A tryptophan near the N-terminus dominates this site on an archaeal Roadblock/LAMTOR2 domain-containing protein. It sits in a loop beside a largely nonpolar helical surface, and the starting nanobody gathers side chains from CDR1 and CDR2 around it.

Target sequence: MTSWVHPSIVKAAIVGEVAAIEGVSWCAISSIEGFIHEVEGAPAMFLEGIGSLVPSILNTASILLSNIELGKPRIVTLNGVDGILVVATINDSYSIVCKTKKGANLGMVRKQIKIACENLLPLL

Starting nanobody: QLQLVESGGGLVQAGGSMRLSCAASRNVGGLLVGWHRQAPGKQRELVAKIIVSITEYADSVKGRFTISRDNTKNTVYLQMNSLKVEDTAVYYCAAGRLGSPWSYWGQGTQVTVSS

The two are predicted to dock like this:
Amino acid sequence: MTSWVHPSIVKAAIVGEVAAIEGVSWCAISSIEGFIHEVEGAPAMFLEGIGSLVPSILNTASILLSNIELGKPRIVTLNGVDGILVVATINDSYSIVCKTKKGANLGMVRKQIKIACENLLPLL
Amino acid sequence: QLQLVESGGGLVQAGGSMRLSCAASRNVGGLLVGWHRQAPGKQRELVAKIIVSITEYADSVKGRFTISRDNTKNTVYLQMNSLKVEDTAVYYCAAGRLGSPWSYWGQGTQVTVSS
């Protein structure tokens, strides 16, 4: 067996690459059950109070998209007054959740999130 | 199914440099990717490996070789500096999950270092 590194360390590195983008406040992996997994930029305990809201947002998006024949949600972007929340699906069980400050380069953030989702897929 | 294609090999003088590329048919950032080499009459050996940003090198190449990747191009590179005649080999790119490494292999690219 050539595995010299635990998968949790690799997942943390992937999340960390998103969190390292200028303007990103934090990045986390969220499950459909509402649990927050790998987190960079904020304590996991801080985020657990909102964990169930992410699956709720995705469920609502799924219902809407299905009714207009657009398939399953891939990414949801919520523009708030003071920043942006990006939620991107990795698979049926996991999503990446990223908070940015106002003025962050959303194009760069969404591109790195897409890469992160692809990199996380074989690890989840 | 994952396909790997090596390129960048050839003839180089000792002390020179060369960069090998491993183009993957899809993103391999979450997989273990490694460069292996096989000199004539010898067993294939791991030279360098990478997953995401985490790397490790064989002692014989530390300080001379650098493995890196470009997520936007699904490509893993091996930068080889200060080449020696003993680096002459066919270089192979391989990839797989951490628990089942080296499940996919490229065709190999020849590197020949002349004195």

All structures and binding changes here are computed, not measured. Numbering runs sequentially along each chain rather than by an antibody scheme. Each mutant is compared with its parent, the best design so far.

## Mutant 1

Does Val52→Leu in CDR2, together with Gly99→Leu in CDR3, help or hurt?

It is predicted to hurt. Val52 rests against the target's Ala13 and Ile14, while Gly99 has no steady partner. The mutant cannot be placed confidently. Leucine may crowd the helix, but neither replacement can be blamed alone.

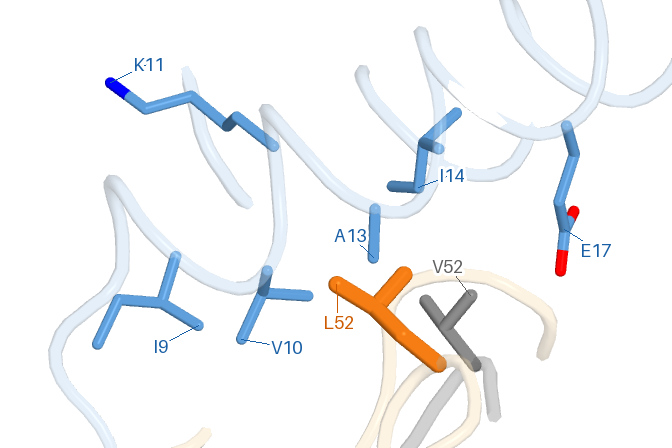
Val52→Leu overlaid on the parent's pose, with the old side chain gray, the new one orange and target residues, including Ala13 and Ile14, blue. Only one of the repeated predictions is pictured each time, with dashes for its possible hydrogen bonds; a bond that most other predictions lack is treated as absent in the text.

## Mutant 2

Suppose Gly29→Gln goes into CDR1 and Ile51→Lys into CDR2. Is that an upgrade?

No, a predicted downgrade, with no reliable pose. In the parent, Gly29 grazes target Asn119, and Ile51 nestles against target Trp4 and Val10. Burying a charge there is probably costly, though the glutamine may contribute too.

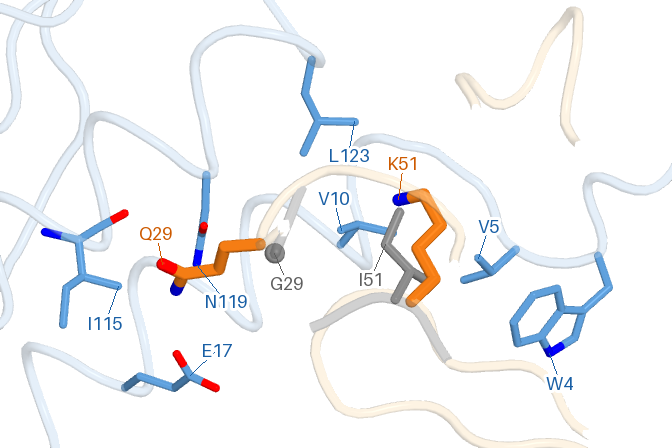
Ile51→Lys and Gly29→Gln overlaid on the parent's pose, with target Trp4, Val10 and Asn119.

## Mutant 3

Does the Gly29→Asn mutant bind less well than the parent?

Yes, less well in the model, and its placement is uncertain. Glycine only brushes target Asn119, so its value may lie in allowing a loop shape that side chains disfavor.

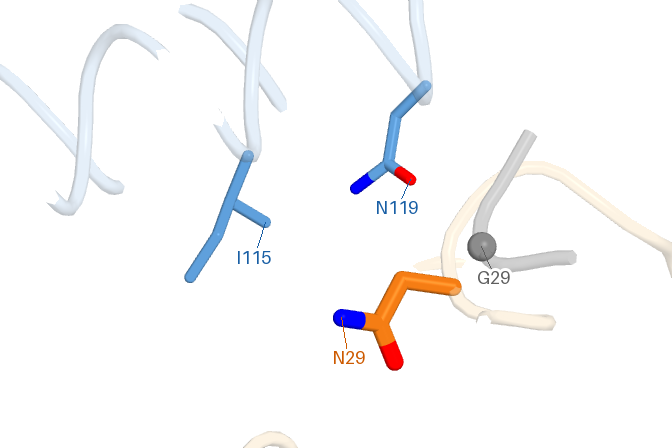
Gly29→Asn, with target Ile115 and Asn119.

## Mutant 4

Would Gly29→Asn, paired with Pro101→Gly in CDR3, hurt how the nanobody sticks?

Yes, it is predicted to hurt. The parent's Pro101 leans on target Thr2, and the mutant has no dependable pose to compare. Since Gly29→Asn is unfavorable alone, this says little about the proline.

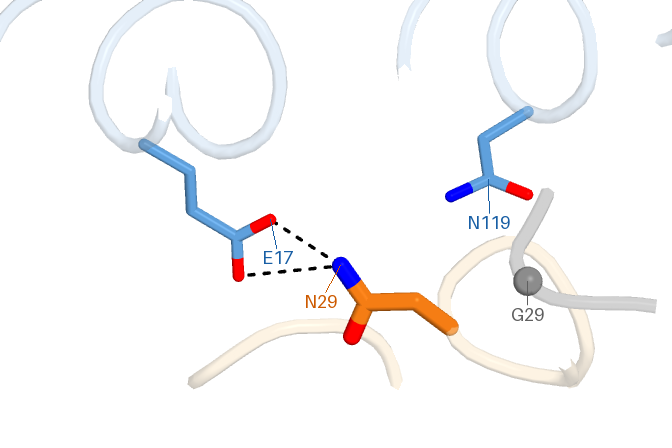
Gly29→Asn in the double mutant, with target Glu17 and Asn119.

## Mutant 5

Would Ile51→Met loosen the binder's grip?

Yes, binding is expected to weaken, and no convincing pose emerges. Methionine is still nonpolar, which suggests that target Trp4 and Val10 also favor isoleucine's compact, branched shape.

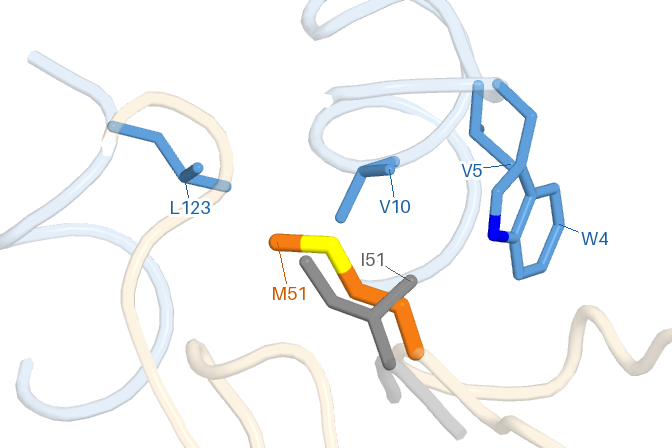
Ile51→Met, with target Trp4, Val5 and Val10.

## Mutant 6

How does Val52→His fare against the target, compared with the parent?

It fares worse in the prediction. Its contacts are uncertain, but a larger, polar ring plausibly suits the nonpolar patch at target Ala13 and Ile14 less well than valine does.

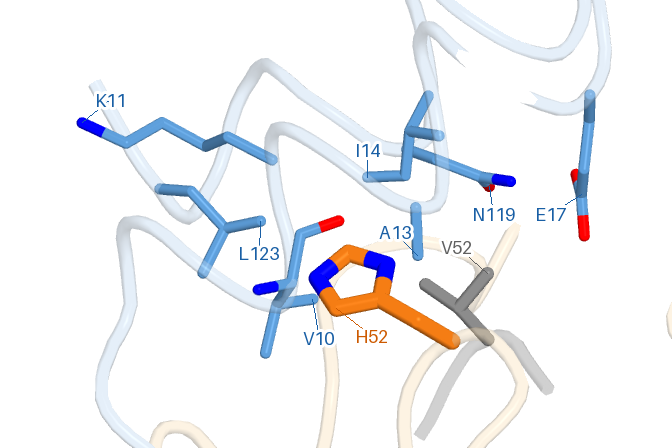
Val52→His overlaid on the parent's pose, with target Ala13, Ile14 and Glu17.

## Mutant 7

Does Leu98→Glu in CDR3 help or hurt?

Neither, by prediction, so the parent stays. Leucine lies against target Val5 and Pro7, whereas glutamate only skims Trp4 and Val5. The binder's Ile54 gains contact with Val5, which may offset the loss.

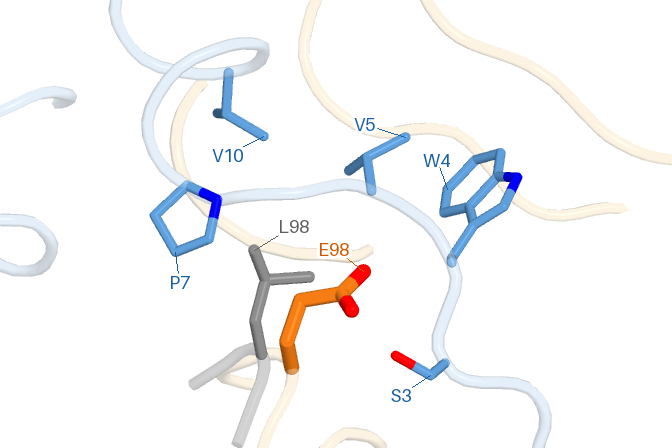
Leu98→Glu, with target Trp4, Val5 and Pro7.

## Mutant 8

Suppose CDR2 receives Glu56→Ile. Is that an upgrade for binding?

No, a computed downgrade, without a trustworthy pose. Glutamate lies against target Trp4. This position may need a side chain that can touch the ring while offering a polar tip to water.

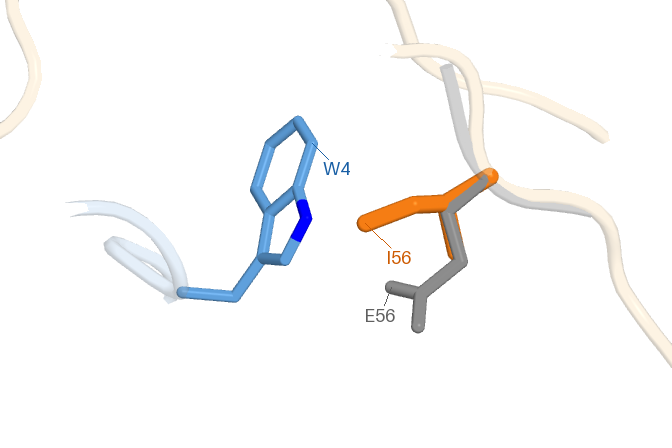
Glu56→Ile overlaid on the parent's pose, with target Trp4.

## Mutant 9

Does the CDR2 mutant Ser53→Met bind less well than the parent?

Yes, its predicted binding is weaker. Serine makes only glancing contact with target Ala13 and Glu17. Methionine may be too long to fit beside the helix, though no firm pose confirms this.

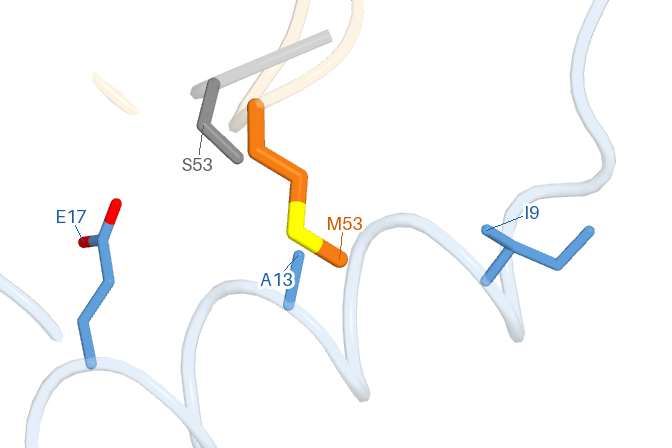
Ser53→Met overlaid on the parent's pose, with target Ile9, Ala13 and Glu17.

## Mutant 10

Would Val52→Trp with Pro101→Thr hurt binding?

Yes, the pair is expected to hurt, and its placement is unresolved. Tryptophan may overfill valine's spot at target Ala13 and Ile14, but the replacement beside target Thr2 could also matter.

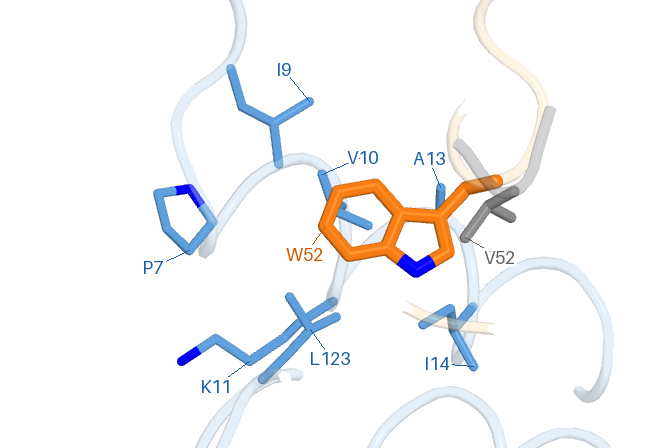
Val52→Trp overlaid on the parent's pose, with target Val10, Ala13 and Ile14.

## Mutant 11

Would Leu32→Val in CDR1, together with Glu56→Asp, weaken the grip?

No, predicted binding improves greatly, and this mutant becomes the parent. Both positions press against target Trp4 before and after. Each side chain loses a carbon while keeping its character, perhaps letting the ring settle more comfortably. The unchanged partners do not explain the gain, and neither replacement can claim it alone.

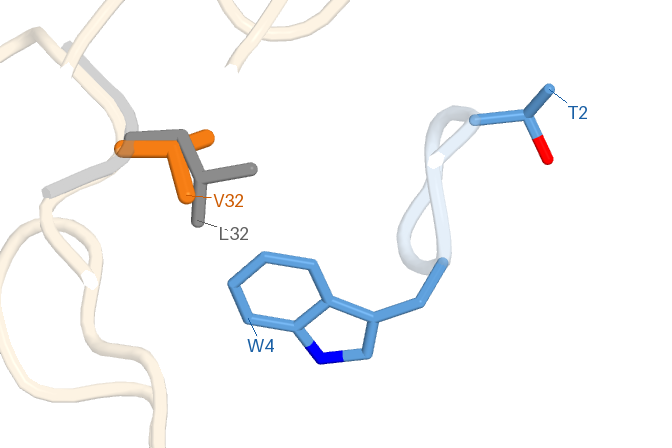
Leu32→Val, with target Thr2 and Trp4.

## Mutant 12

How does Gly30→Thr in CDR1 compare with the parent?

It is predicted to fare far worse, with no credible pose. Glycine lightly touches target Asn119, Pro122 and Leu123. A branched side chain may find no room there, or may distort the loop.

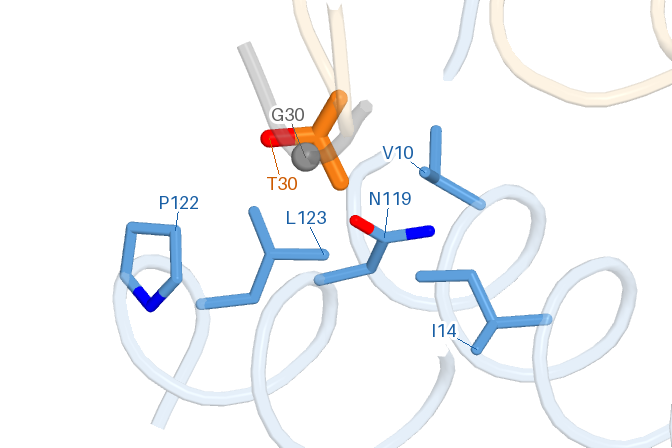
Gly30→Thr, with target Asn119, Pro122 and Leu123.

## Mutant 13

Does Pro101→Gly on its own help or hurt?

It helps in the model and is carried forward. In this parent, proline merely grazes target Met1, and glycine makes no lasting contact. The benefit is presumably indirect, perhaps from a freer CDR3. It also points to Gly29→Asn as the trouble in mutant 4, although the parents differ.

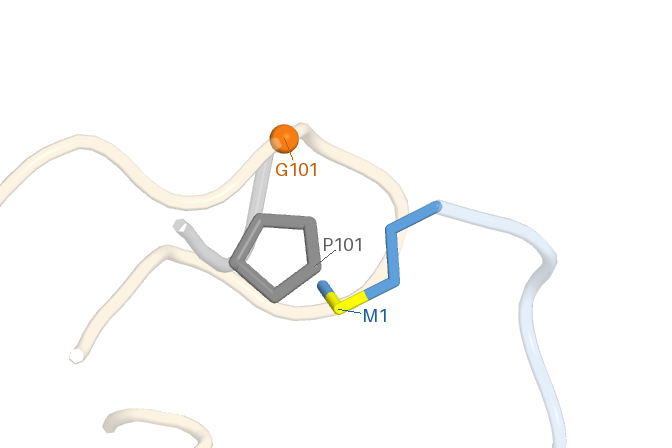
Pro101→Gly, with the old binder overlaid on the new pose and target Met1 shown.

## Mutant 14

Suppose Gly29→Leu and Gly99→His go in together. Is that an upgrade?

No, a large predicted downgrade. The glycines only brush target Asn119 and Met1, respectively. Leu29 now meets target Ile14 and Asn119, His99 hydrogen-bonds to target Ser3, and Val52 gains target Ala13 and Glu17.

However, the binder's Asn27 loses its hydrogen bond to Glu118, Leu31 leaves Pro122, and Ile54 leaves Val5. The new contacts seem to come at the expense of more valuable ones.

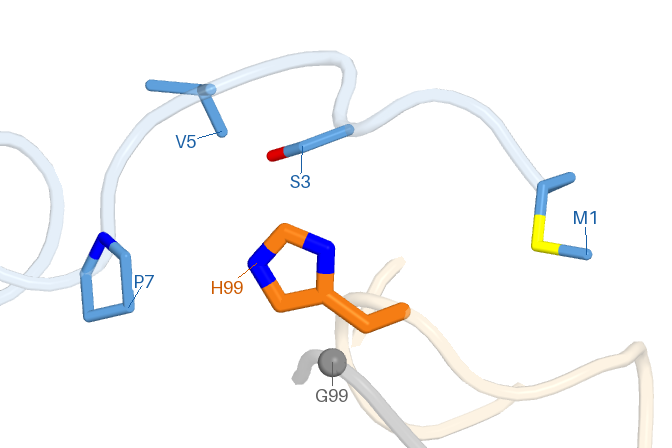
Gly99→His, with target Met1 and Ser3.

## Mutant 15

Does a mutant with Gly30→Ser and, in CDR3, Arg97→Glu bind less well than the parent?

Yes, far less well by prediction. Ser30 touches target Asn119 but lacks glycine's backbone hydrogen bond to it. Arg97 lies on target Pro122 and hydrogen-bonds to its backbone, whereas Glu97 bonds through its own backbone to target Thr2.

Although Val52 again gains Ala13 and Glu17, the binder's Leu31, Asp56 and Leu98 lose Pro122, Trp4 and Leu123, respectively. Either replacement could be unseating the nanobody.

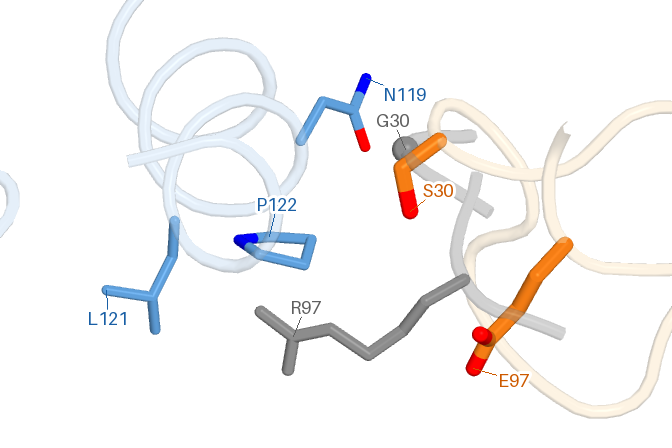
Gly30→Ser and Arg97→Glu, with target Asn119 and Pro122.

## Mutant 16

Would Gly96→Ala in CDR3 hurt how the nanobody sticks?

No, it is predicted to help, and it is kept. Glycine has no steady contact, and alanine just reaches target Thr2. Elsewhere in the binder, Val32 gains contact with Thr2, Gly99 pairs backbone to backbone with it, and Lys49 hydrogen-bonds to the backbone of target Met1.

The methyl group may settle CDR3 against the target's N-terminus. That apparently outweighs losing the binder's Arg69 salt bridge to Glu17 and its Leu98 contact with Val5.

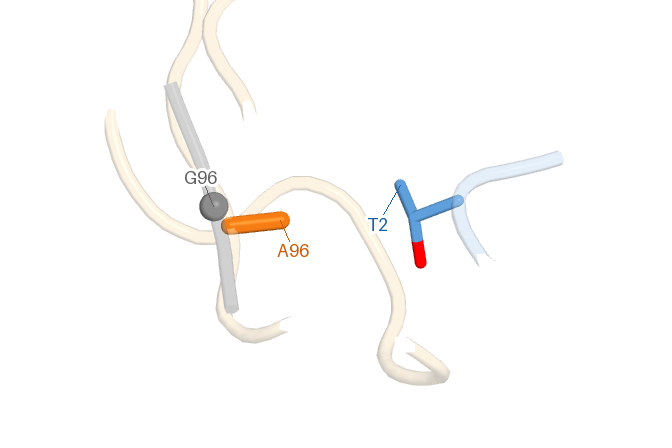
Gly96→Ala, with target Thr2.

## What the target favors

The best design is mutant 16, which carries Leu32→Val, Glu56→Asp, Gly96→Ala and Pro101→Gly. It is predicted to bind far better than the start, with moderate confidence in the modelled interface.

Its sequence: QLQLVESGGGLVQAGGSMRLSCAASRNVGGLVVGWHRQAPGKQRELVAKIIVSITDYADSVKGRFTISRDNTKNTVYLQMNSLKVEDTAVYYCAAARLGSGWSYWGQGTQVTVSS

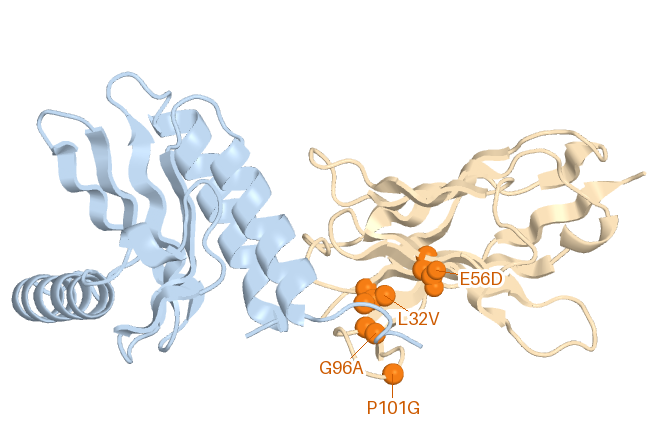
The final complex, with the target pale blue, the binder pale orange and side chains that differ from the start as orange spheres.

The predictions favor a compact cradle for target Trp4, formed by the binder's Val32, Lys49, Ile51, Ile54, Asp56 and Leu98. The shorter valine and aspartate are preferred as a pair, while position 98 tolerates glutamate, at least in the starting design. Branched, nonpolar Ile51, Val52 and Ile54 suit the target helix at Ile9, Val10 and Ile14.

Hydrogen bonds secure the edges. The binder's Asn27, Gly30 backbone and Arg97 hold the target around Glu118, Asn119 and Pro122, where binder Leu31 adds nonpolar contact. With alanine at 96 and glycine at 101, the CDR3 backbone holds target Thr2.

The predictions argue against replacing the binder's Gly29 or Gly30, putting long flexible chains at 51, enlarging 52 or 53, or trading the acid at 56 for isoleucine. Across these mutants, a close fit appears to count for more than added bulk.